The target was phosphomevalonate kinase from Oppiella nova.

Target sequence: MANKKPKTVLLISGKRKCGKDFCVDLLSKCLSDLVVFRIASPIKRQFAKDHNLDFDRLLDATLYKEDYRQQMVEWSERIRASDPNYFLRLTIDESNAKSKSIWILSDARRLCDVQYFKSSEEFKDTRVLAIRISASVETRVKRGWSFTVGVDDKETECGLDSYTDWDFVIDNDGSDEDLMNELQPIIKLINS

Starting minibinder sequence: SYEEPSSLARRAYKQGSPEAYDELRRRAYAGDPEAVDSFIILLEFKGDDQALNALYIELDRQQ

In silico complex, binder last:
């Protein structure tokens, strides 16, 4: 039997402390028949599988040993180097996405994340919307952001800095009500 | 006495302890970094994507 393709895919992107997850929550409350997933979600579980770590050893490896944390990062980056969409496909397969008409990827960070949906024959009939959530440096600092070497200078934060083909750019410098107003055109488009 | 977040996570996962789960959740929502890490691992292993999304939303809202 043929797998249903989604009618709509929302690709959510933004820097740390821009409010991406809150934006996703607001959208989720205004839309139905949807699933939200993250590329990052299966990494710890898959790392545990590949290294024969049970719950206890994963917990010890990620919480108490900095070198295990670094090993997981390096392992995941090596997989991405040979198969850039590996974790994206894994999170789609592990989610209930195939039964839903709206897919929300809440952590698009790399060009390959966007291209997986925008550039493939598989999604040619799908409305794919690339959405950038923006907040000023001042706002992000108020939310607890500070520049961190090894995080904010890496591809996971900078990988879409040169990407310009956003379908929407949402400013999240104001109130929650201001943000909901910014999201209304997106909601209107999806429901049209 | 104080119980480490990792011990709470183990009791919540292995014993299904609702008290350990609730206390770990409370500390994670309060922003304790070790509790956040432990709670994320617990939720990932349980496959509870709804609870994981709720946690990420709350952490994103905190200032």
């Amino acid at each position: 039997m043929a797998n249903k393709k989604p009618k709509t895919v929302l690709l959510i992107s933004g820097k740390r402390k821009c409010g991406k997850d809150f934006c996703v929550d607001l959208l989720s409350k205004c839309l139905s028949d949807l699933v939200v997933f993250r590329i990052a979600s299966p990494i710890k579980r898959q790392f545990a599988k590949d290294h024969n770590l049970d719950f206890d050893r994963l917990l010890d490896a990620t919480l108490y040993k900095e070198d295990y944390r670094q090993q997981m990062v390096e392992w995941s980056e090596r997989i991405r180097a040979s198969d850039p969409n590996y974790f994206l496909r894994l999170t789609i397969d592990e989610s209930n996405a195939k039964s839903k008409s709206i897919w929300i990827l809440s952590d698009a960070r790399r060009l390959c994340d966007v291209q997986y949906f925008k550039s493939s024959e598989e999604f040619k009939d799908t409305r794919v919307l690339a959405i950038r959530i923006s907040a000023s440096v001042e706002t992000r600092v108020k939310r607890g952001w500070s520049f961190t070497v090894g995080v904010d200078d890496k591809e996971t934060e900078c990988g879409l800095d040169s990407y310009t083909d956003w379908d929407f750019v949402i400013d999240n410098d104001g109130s929650d009500e201001d943000l909901m107003n910014e999201l209304q055109p997106i909601i209107k488009l999806i429901n049209s | 006495s104080y119980e480490e977040p990792s011990s709470l996570a183990r009791r919540a996962y292995k014993q299904g302890s609702p008290e350990a789960y609730d206390e770990l959740r409370r500390r994670a929502y309060a922003g304790d970094p070790e509790a956040v890490d432990s709670f994320i691992i617990l939720l990932e292993f349980k496959g509870d994507d709804q609870a994981l999304n709720a946690l990420y939303i709350e952490l994103d809202r905190q200032q």

All structures and binding effects described here were predicted by computation rather than measured.

## Candidate 1: F45V, Y56R, D60M

With F45V, Y56R and D60M, the predicted interaction was weakened relative to the starting design, which served as the first lead. In that design, the binder's F45 packed against target D54, F55 and L58, and its Y56 lay against target R38. Binder D60 hydrogen-bonded to the backbone of target D21 and F22. Methionine cannot reproduce a carboxylate's hydrogen bonding, and valine has less reach than phenylalanine. The candidate could not be placed reliably on the target, however, and no single swap could be blamed.

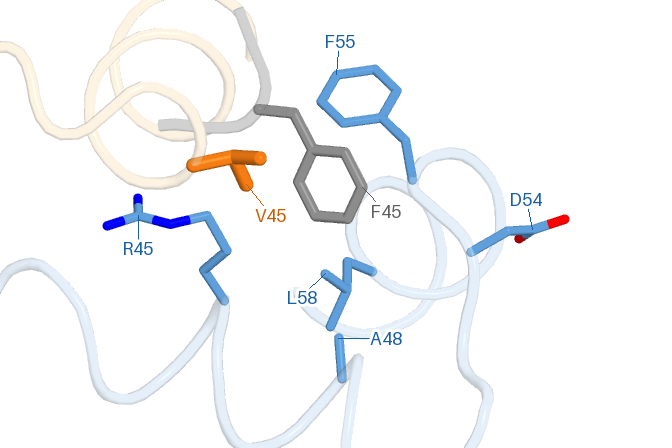
F45V near target R45, F55 and L58, with the old side chain in gray, the new one in orange and target residues in blue. These views use one predicted model apiece and draw its polar contacts as dashes; some don't hold up in repeat predictions, and the text doesn't count them.

## Candidate 2: A9M, E44K

For A9M and E44K, the computed change in binding was a large decrease. Binder A9 had only grazed target F55 and L59, while binder E44 packed against target K44 and made a backbone hydrogen bond with target R45. A lysine beside those basic residues may have been repelled, and methionine may have crowded its site. Both ideas remained inferences, since the binding geometry was uncertain.

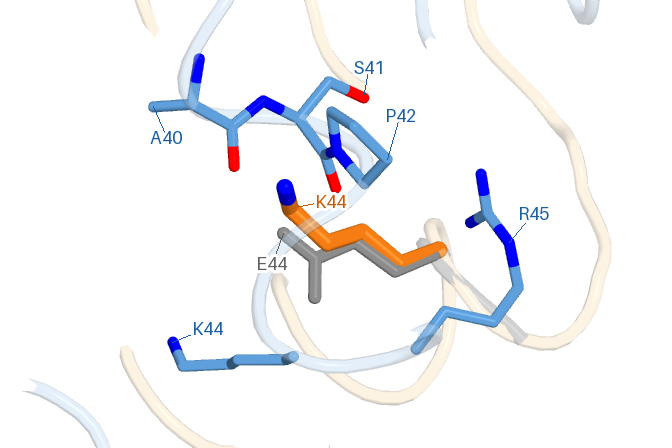
E44K near target S41, K44 and R45, with the candidate laid onto the earlier design's pose.

## Candidate 3: Y13R, K14D, F45Y

Carrying Y13R, K14D and F45Y, the binder was predicted to hold the target less firmly than the current lead did. Binder Y13 and F45 had both rested on target F55, and binder K14 had formed a salt bridge with target D56. The swaps brought more polar groups to a hydrophobic patch and put an acid opposite an acid. Either could have been costly, but no dependable model of the complex emerged.

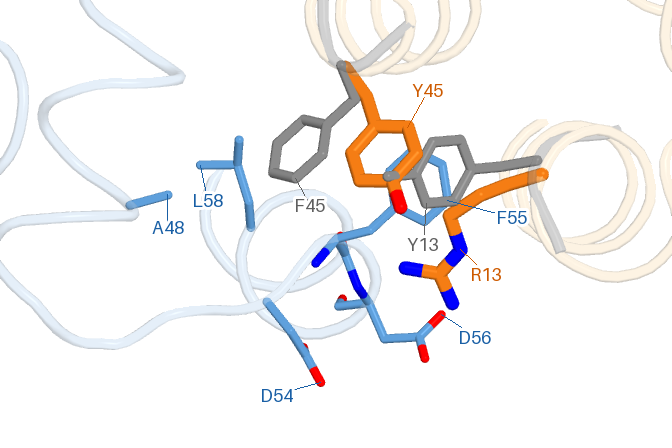
F45Y and Y13R near target F55, D56 and L58, with the candidate superimposed on the earlier design's pose.

## Candidate 4: S6V, F45Y, Y56Q

When S6V, F45Y and Y56Q were compared with the current lead, the predicted advantage went to the lead. Binder S6 had touched target L59 and Y64 and hydrogen-bonded to the latter. Valine lacks serine's hydroxyl, glutamine lacks the ring that lay against target R38, and tyrosine at binder position 45 again brought a hydroxyl toward the hydrophobic patch. The new contacts could not be established.

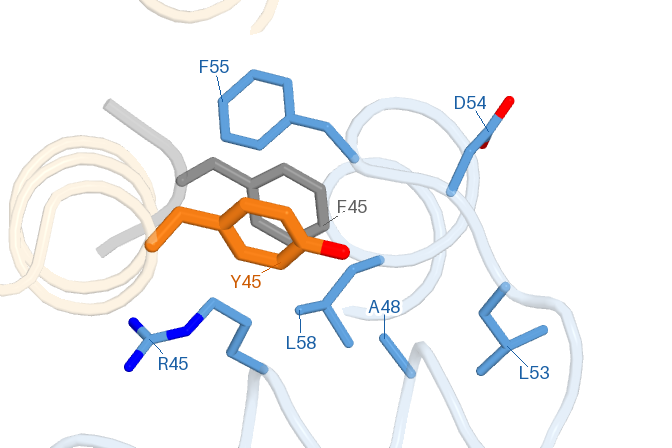
F45Y beside target R45, D54, F55 and L58.

## Candidate 5: E44I, F45L, Q63N

With E44I, F45L and Q63N in place, the models suggested poorer binding. Isoleucine removed the binder's negative charge beside target K44 and R45. Leucine kept binder position 45 hydrophobic, and asparagine shortened the terminal residue that had touched target R143. With the placement in doubt, the effects of these swaps could not be separated.

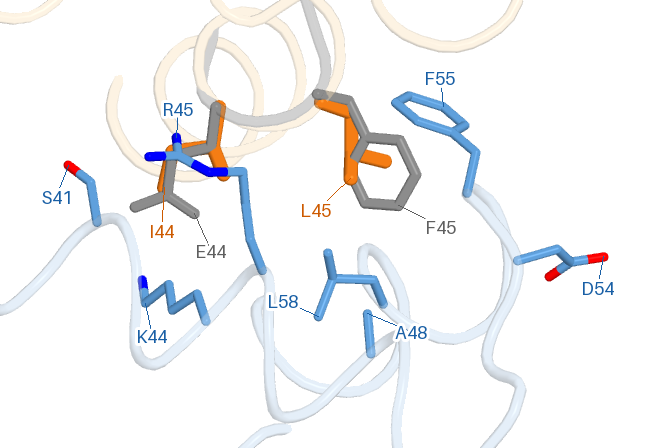
F45L and E44I among target K44, R45, F55 and L58.

## Candidate 6: E44D, D60E

The swaps E44D and D60E undermined the modelled interaction. Both kept their charge, and the new contacts looked reasonable. Binder D44 formed a salt bridge with target R45 in place of the earlier packing and backbone bond. Binder E60 hydrogen-bonded along the backbone of target G19 through F22, still close to the like charge of target D21. Elsewhere, binder N53 lost its hydrogen bond to target R38. Altered side-chain lengths may have shifted the fit, showing that new local contacts need not improve the whole interface.

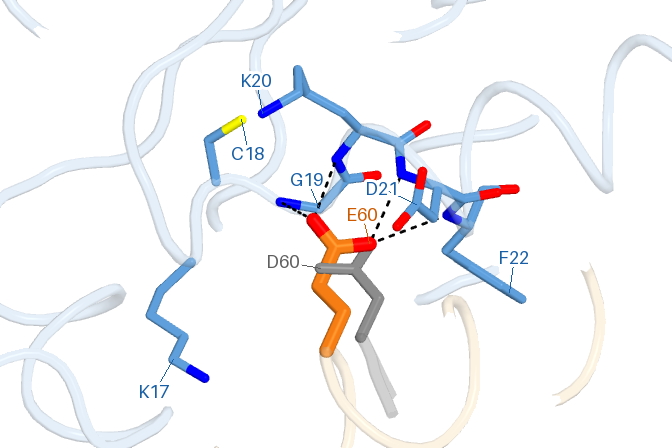
D60E beside target G19, K20, D21 and F22.

## Candidate 7: E44W

For E44W alone, predicted binding decreased. A bulky, neutral ring replaced the glutamate that had lain against target K44 and next to target R45, and the binder no longer had a well-defined position. This isolated swap suggested that the site preferred glutamate to tryptophan, although it did not distinguish lost charge from added bulk.

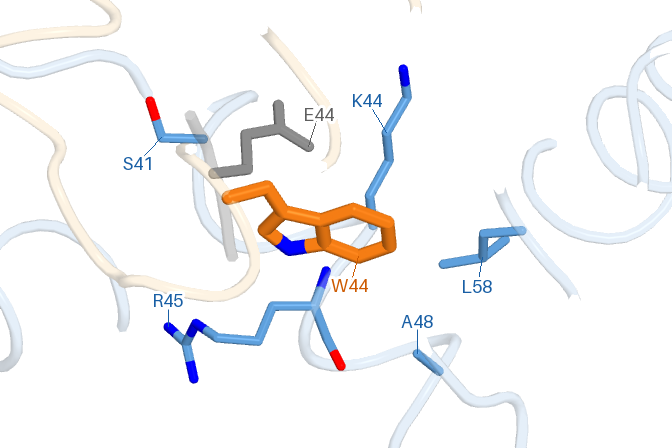
E44W near target S41, K44 and R45.

## Candidate 8: Y56R

With Y56R, the binder was expected to hold the target about as firmly as before, and the current lead was retained. Like tyrosine, the arginine packed against target R38, despite their shared positive charge. Binder D60 lost its packing against target G19 and D21. Arginine's flat end group can stack on another arginine, which may explain the tolerance. In hindsight, Y56R alone was unlikely to account for candidate 1.

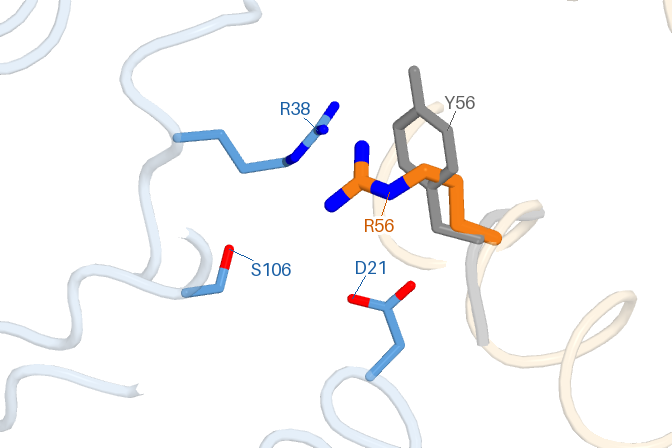
Y56R with target D21, R38 and S106.

## Candidate 9: S6Y

Between S6Y and the current lead, the prediction favored the lead. The tyrosine still touched target L59 but lost serine's packing and hydrogen bond with target Y64. Farther away, binder F45 lost contact with target D54, while binder R61 gained a salt bridge with target D25 and approached the positive charge of target K29. A large ring may have fitted poorly where a small polar group had served.

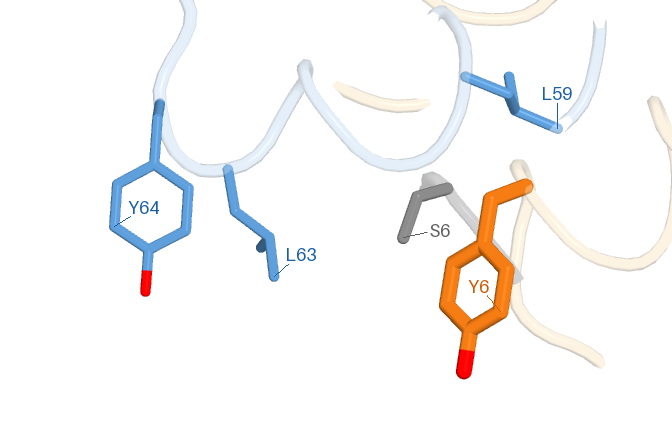
S6Y near target L59, L63 and Y64.

## Candidate 10: E44S, D60T

The binder bearing E44S and D60T appeared, by computation, to bind less well. Small, neutral hydroxyl side chains replaced both the acid beside target K44 and the acid that bonded to the target backbone at D21 and F22. Losing either carboxylate could have mattered, but the modelled arrangement was too uncertain to tell.

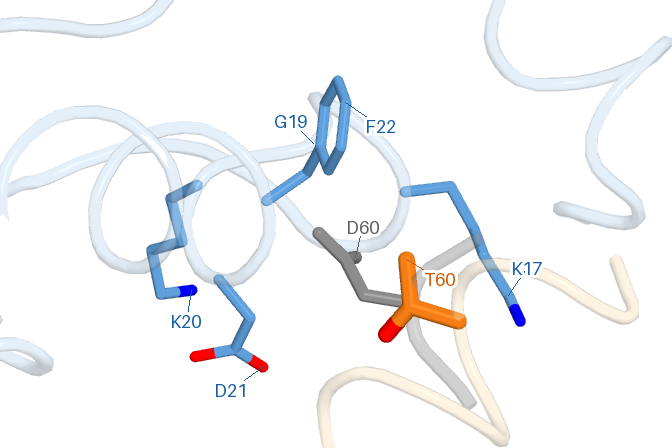
D60T beside target G19, K20, D21 and F22.

## Candidate 11: D37E

Through D37E, the predicted interaction was reinforced, and this candidate became the current lead. Glutamate kept aspartate's packing against target L63 and its salt bridge with target R69. Elsewhere, binder A9 settled against target F55, while binder I41 lost contact with that residue and binder E44 stopped packing against target K44. Binder R61 paired with target D25 near K29, as it had in the weaker-ranked candidate 9. The longer acid may have allowed a more comfortable fit, but the contacts did not clearly explain the gain.

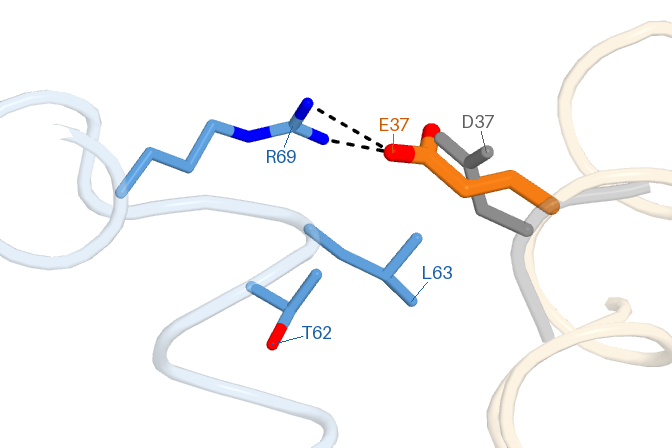
D37E with target T62, L63 and R69.

## Candidate 12: A9V, L42W, D60H

On adding A9V, L42W and D60H to the new lead, computed binding fell sharply. Binder A9 and L42 both packed against target F55, so enlarging them together may have overfilled that space. Histidine also removed the carboxylate that now bonded to the backbone of target K20, D21 and F22. No trustworthy complex was obtained to decide between these explanations.

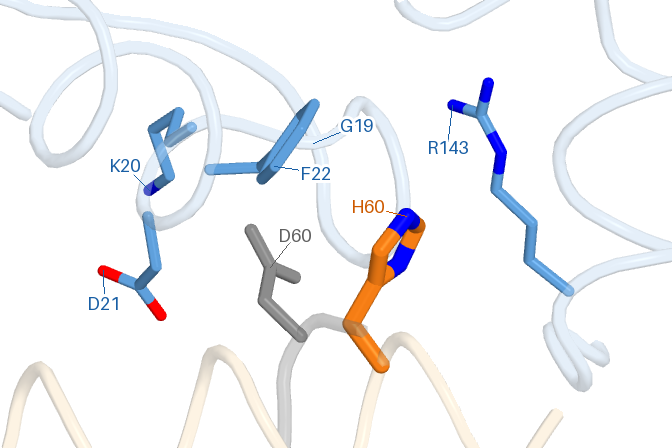
D60H near target G19, K20, D21, F22 and R143.

## Candidate 13: L52E, I57A

With L52E and I57A, the binder was predicted to hold the target far more firmly, and both swaps were carried forward. Binder L52 had made only marginal contact with target R38 and S41, whereas glutamate packed against R38 and hydrogen-bonded to S41. Binder I57 had lain against the target's acidic D21 and D25, and alanine touched only D25.

Binder E44, D60 and Q63 gained packing against target S41, F22 and K17, respectively. Binder D49 lost its hydrogen bond to target S41, and binder R61 moved away from target D25 and K29. An acid beside an arginine, together with less hydrophobic bulk against acids, plausibly suited this polar surface, although neither swap was tested alone.

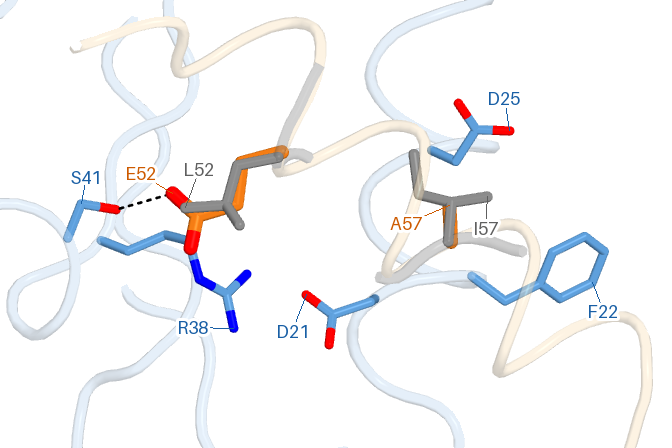
I57A and L52E with target D21, D25, R38 and S41.

## Candidate 14: S38I, Y56F, D60E

Set against the current lead, the candidate with S38I, Y56F and D60E was at a predicted disadvantage. Binder I38 packed against target L59, which serine had scarcely reached, and binder F56 kept tyrosine's contacts with target D21 and R38. Binder E60 retained the backbone hydrogen bonds but lost packing against target F22, and binder F45 lost contact with target A48. As in candidate 6, glutamate may have been too long for position 60, though the other swaps could also have been responsible.

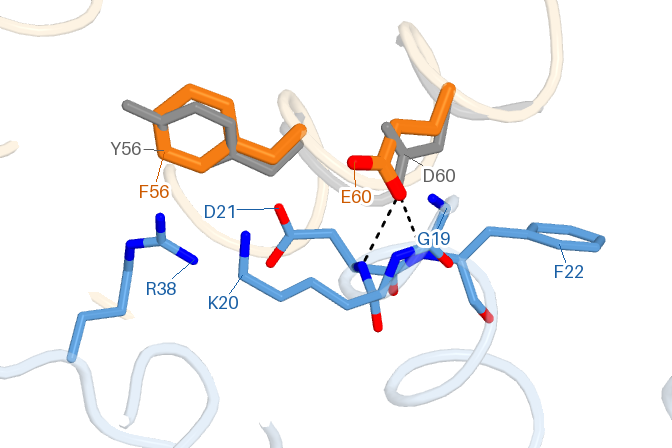
D60E and Y56F beside target G19, K20, D21, F22 and R38.

## Candidate 15: F45L, K46L, D49Y

With F45L, K46L and D49Y in place, the models suggested better binding, and all three swaps were kept. Binder L45 preserved phenylalanine's contacts with target R45, F55 and L58, gave up target A48, and reached target K44 and L59. Binder position 46 remained at the fringe of target R45. Binder D49 had by then made little contact, but tyrosine packed against target S41 and E94 and hydrogen-bonded to E94.

These gains apparently outweighed the loss of binder A9 and L42 packing on target F55 and of the backbone bond between binder E44 and target R45. F45L had also appeared in candidate 5, so that earlier setback did not rule out leucine here, nor did this result prove it responsible for the gain.

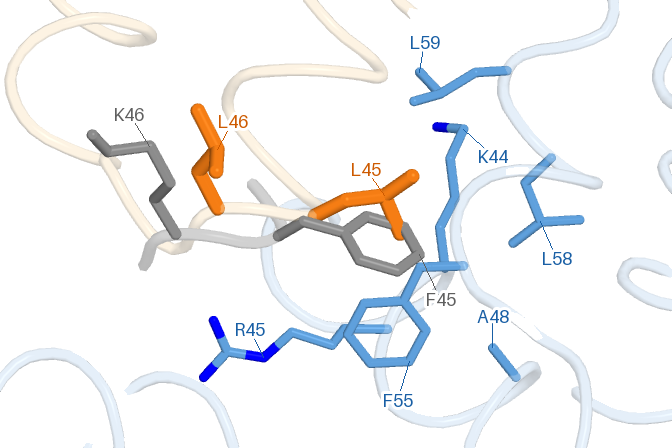
F45L and K46L near target K44, R45, F55, L58 and L59.

## The final design and the target's preferences

Candidate 15 was the best overall, combining D37E, F45L, K46L, D49Y, L52E and I57A. Its predicted binding was far better than that of the starting design, and its interface was modelled with confidence.

Final sequence: SYEEPSSLARRAYKQGSPEAYDELRRRAYAGDPEAVESFIILLELLGDYQAENALYAELDRQQ

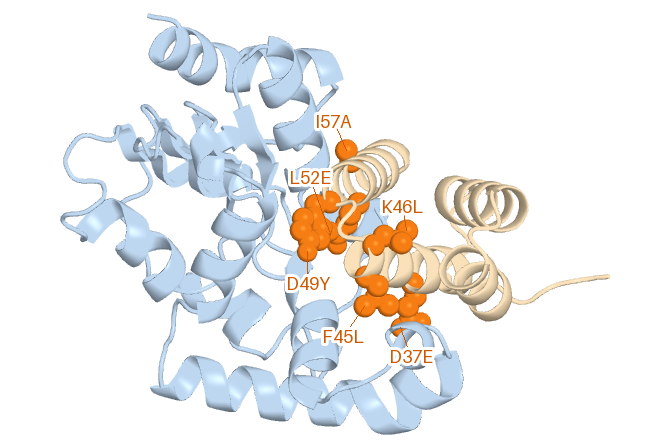
The final complex, with the target in pale blue, the binder in pale orange and side chains that differ from the start as orange spheres.

The predictions favored hydrophobic packing on the target's helical patch of F55, L58 and L59, supplied by binder Y13, I41 and L45. Complementary charges surrounded it. In the final model, binder K14 paired with target D56, binder E44 with target K44, and binder E37 with target K65 rather than its earlier partner, R69.

Along the binder's last helix, the favored designs placed Y49 against target E94, E52 against target R38 and S41, and a small A57 against target D25. Binder position 56 accepted tyrosine or arginine beside target R38. Binder D60 bonded to the backbone of target K20 through F22, and every candidate that replaced it fared worse, though always alongside other swaps.

The predictions argued most directly against a bulky aromatic residue at binder position 6 or 44. More tentatively, they discouraged any replacement of binder E44 or D60, tyrosine at binder position 45, charge reversal at binder position 14, and added bulk at binder positions 9 and 42 beside target F55.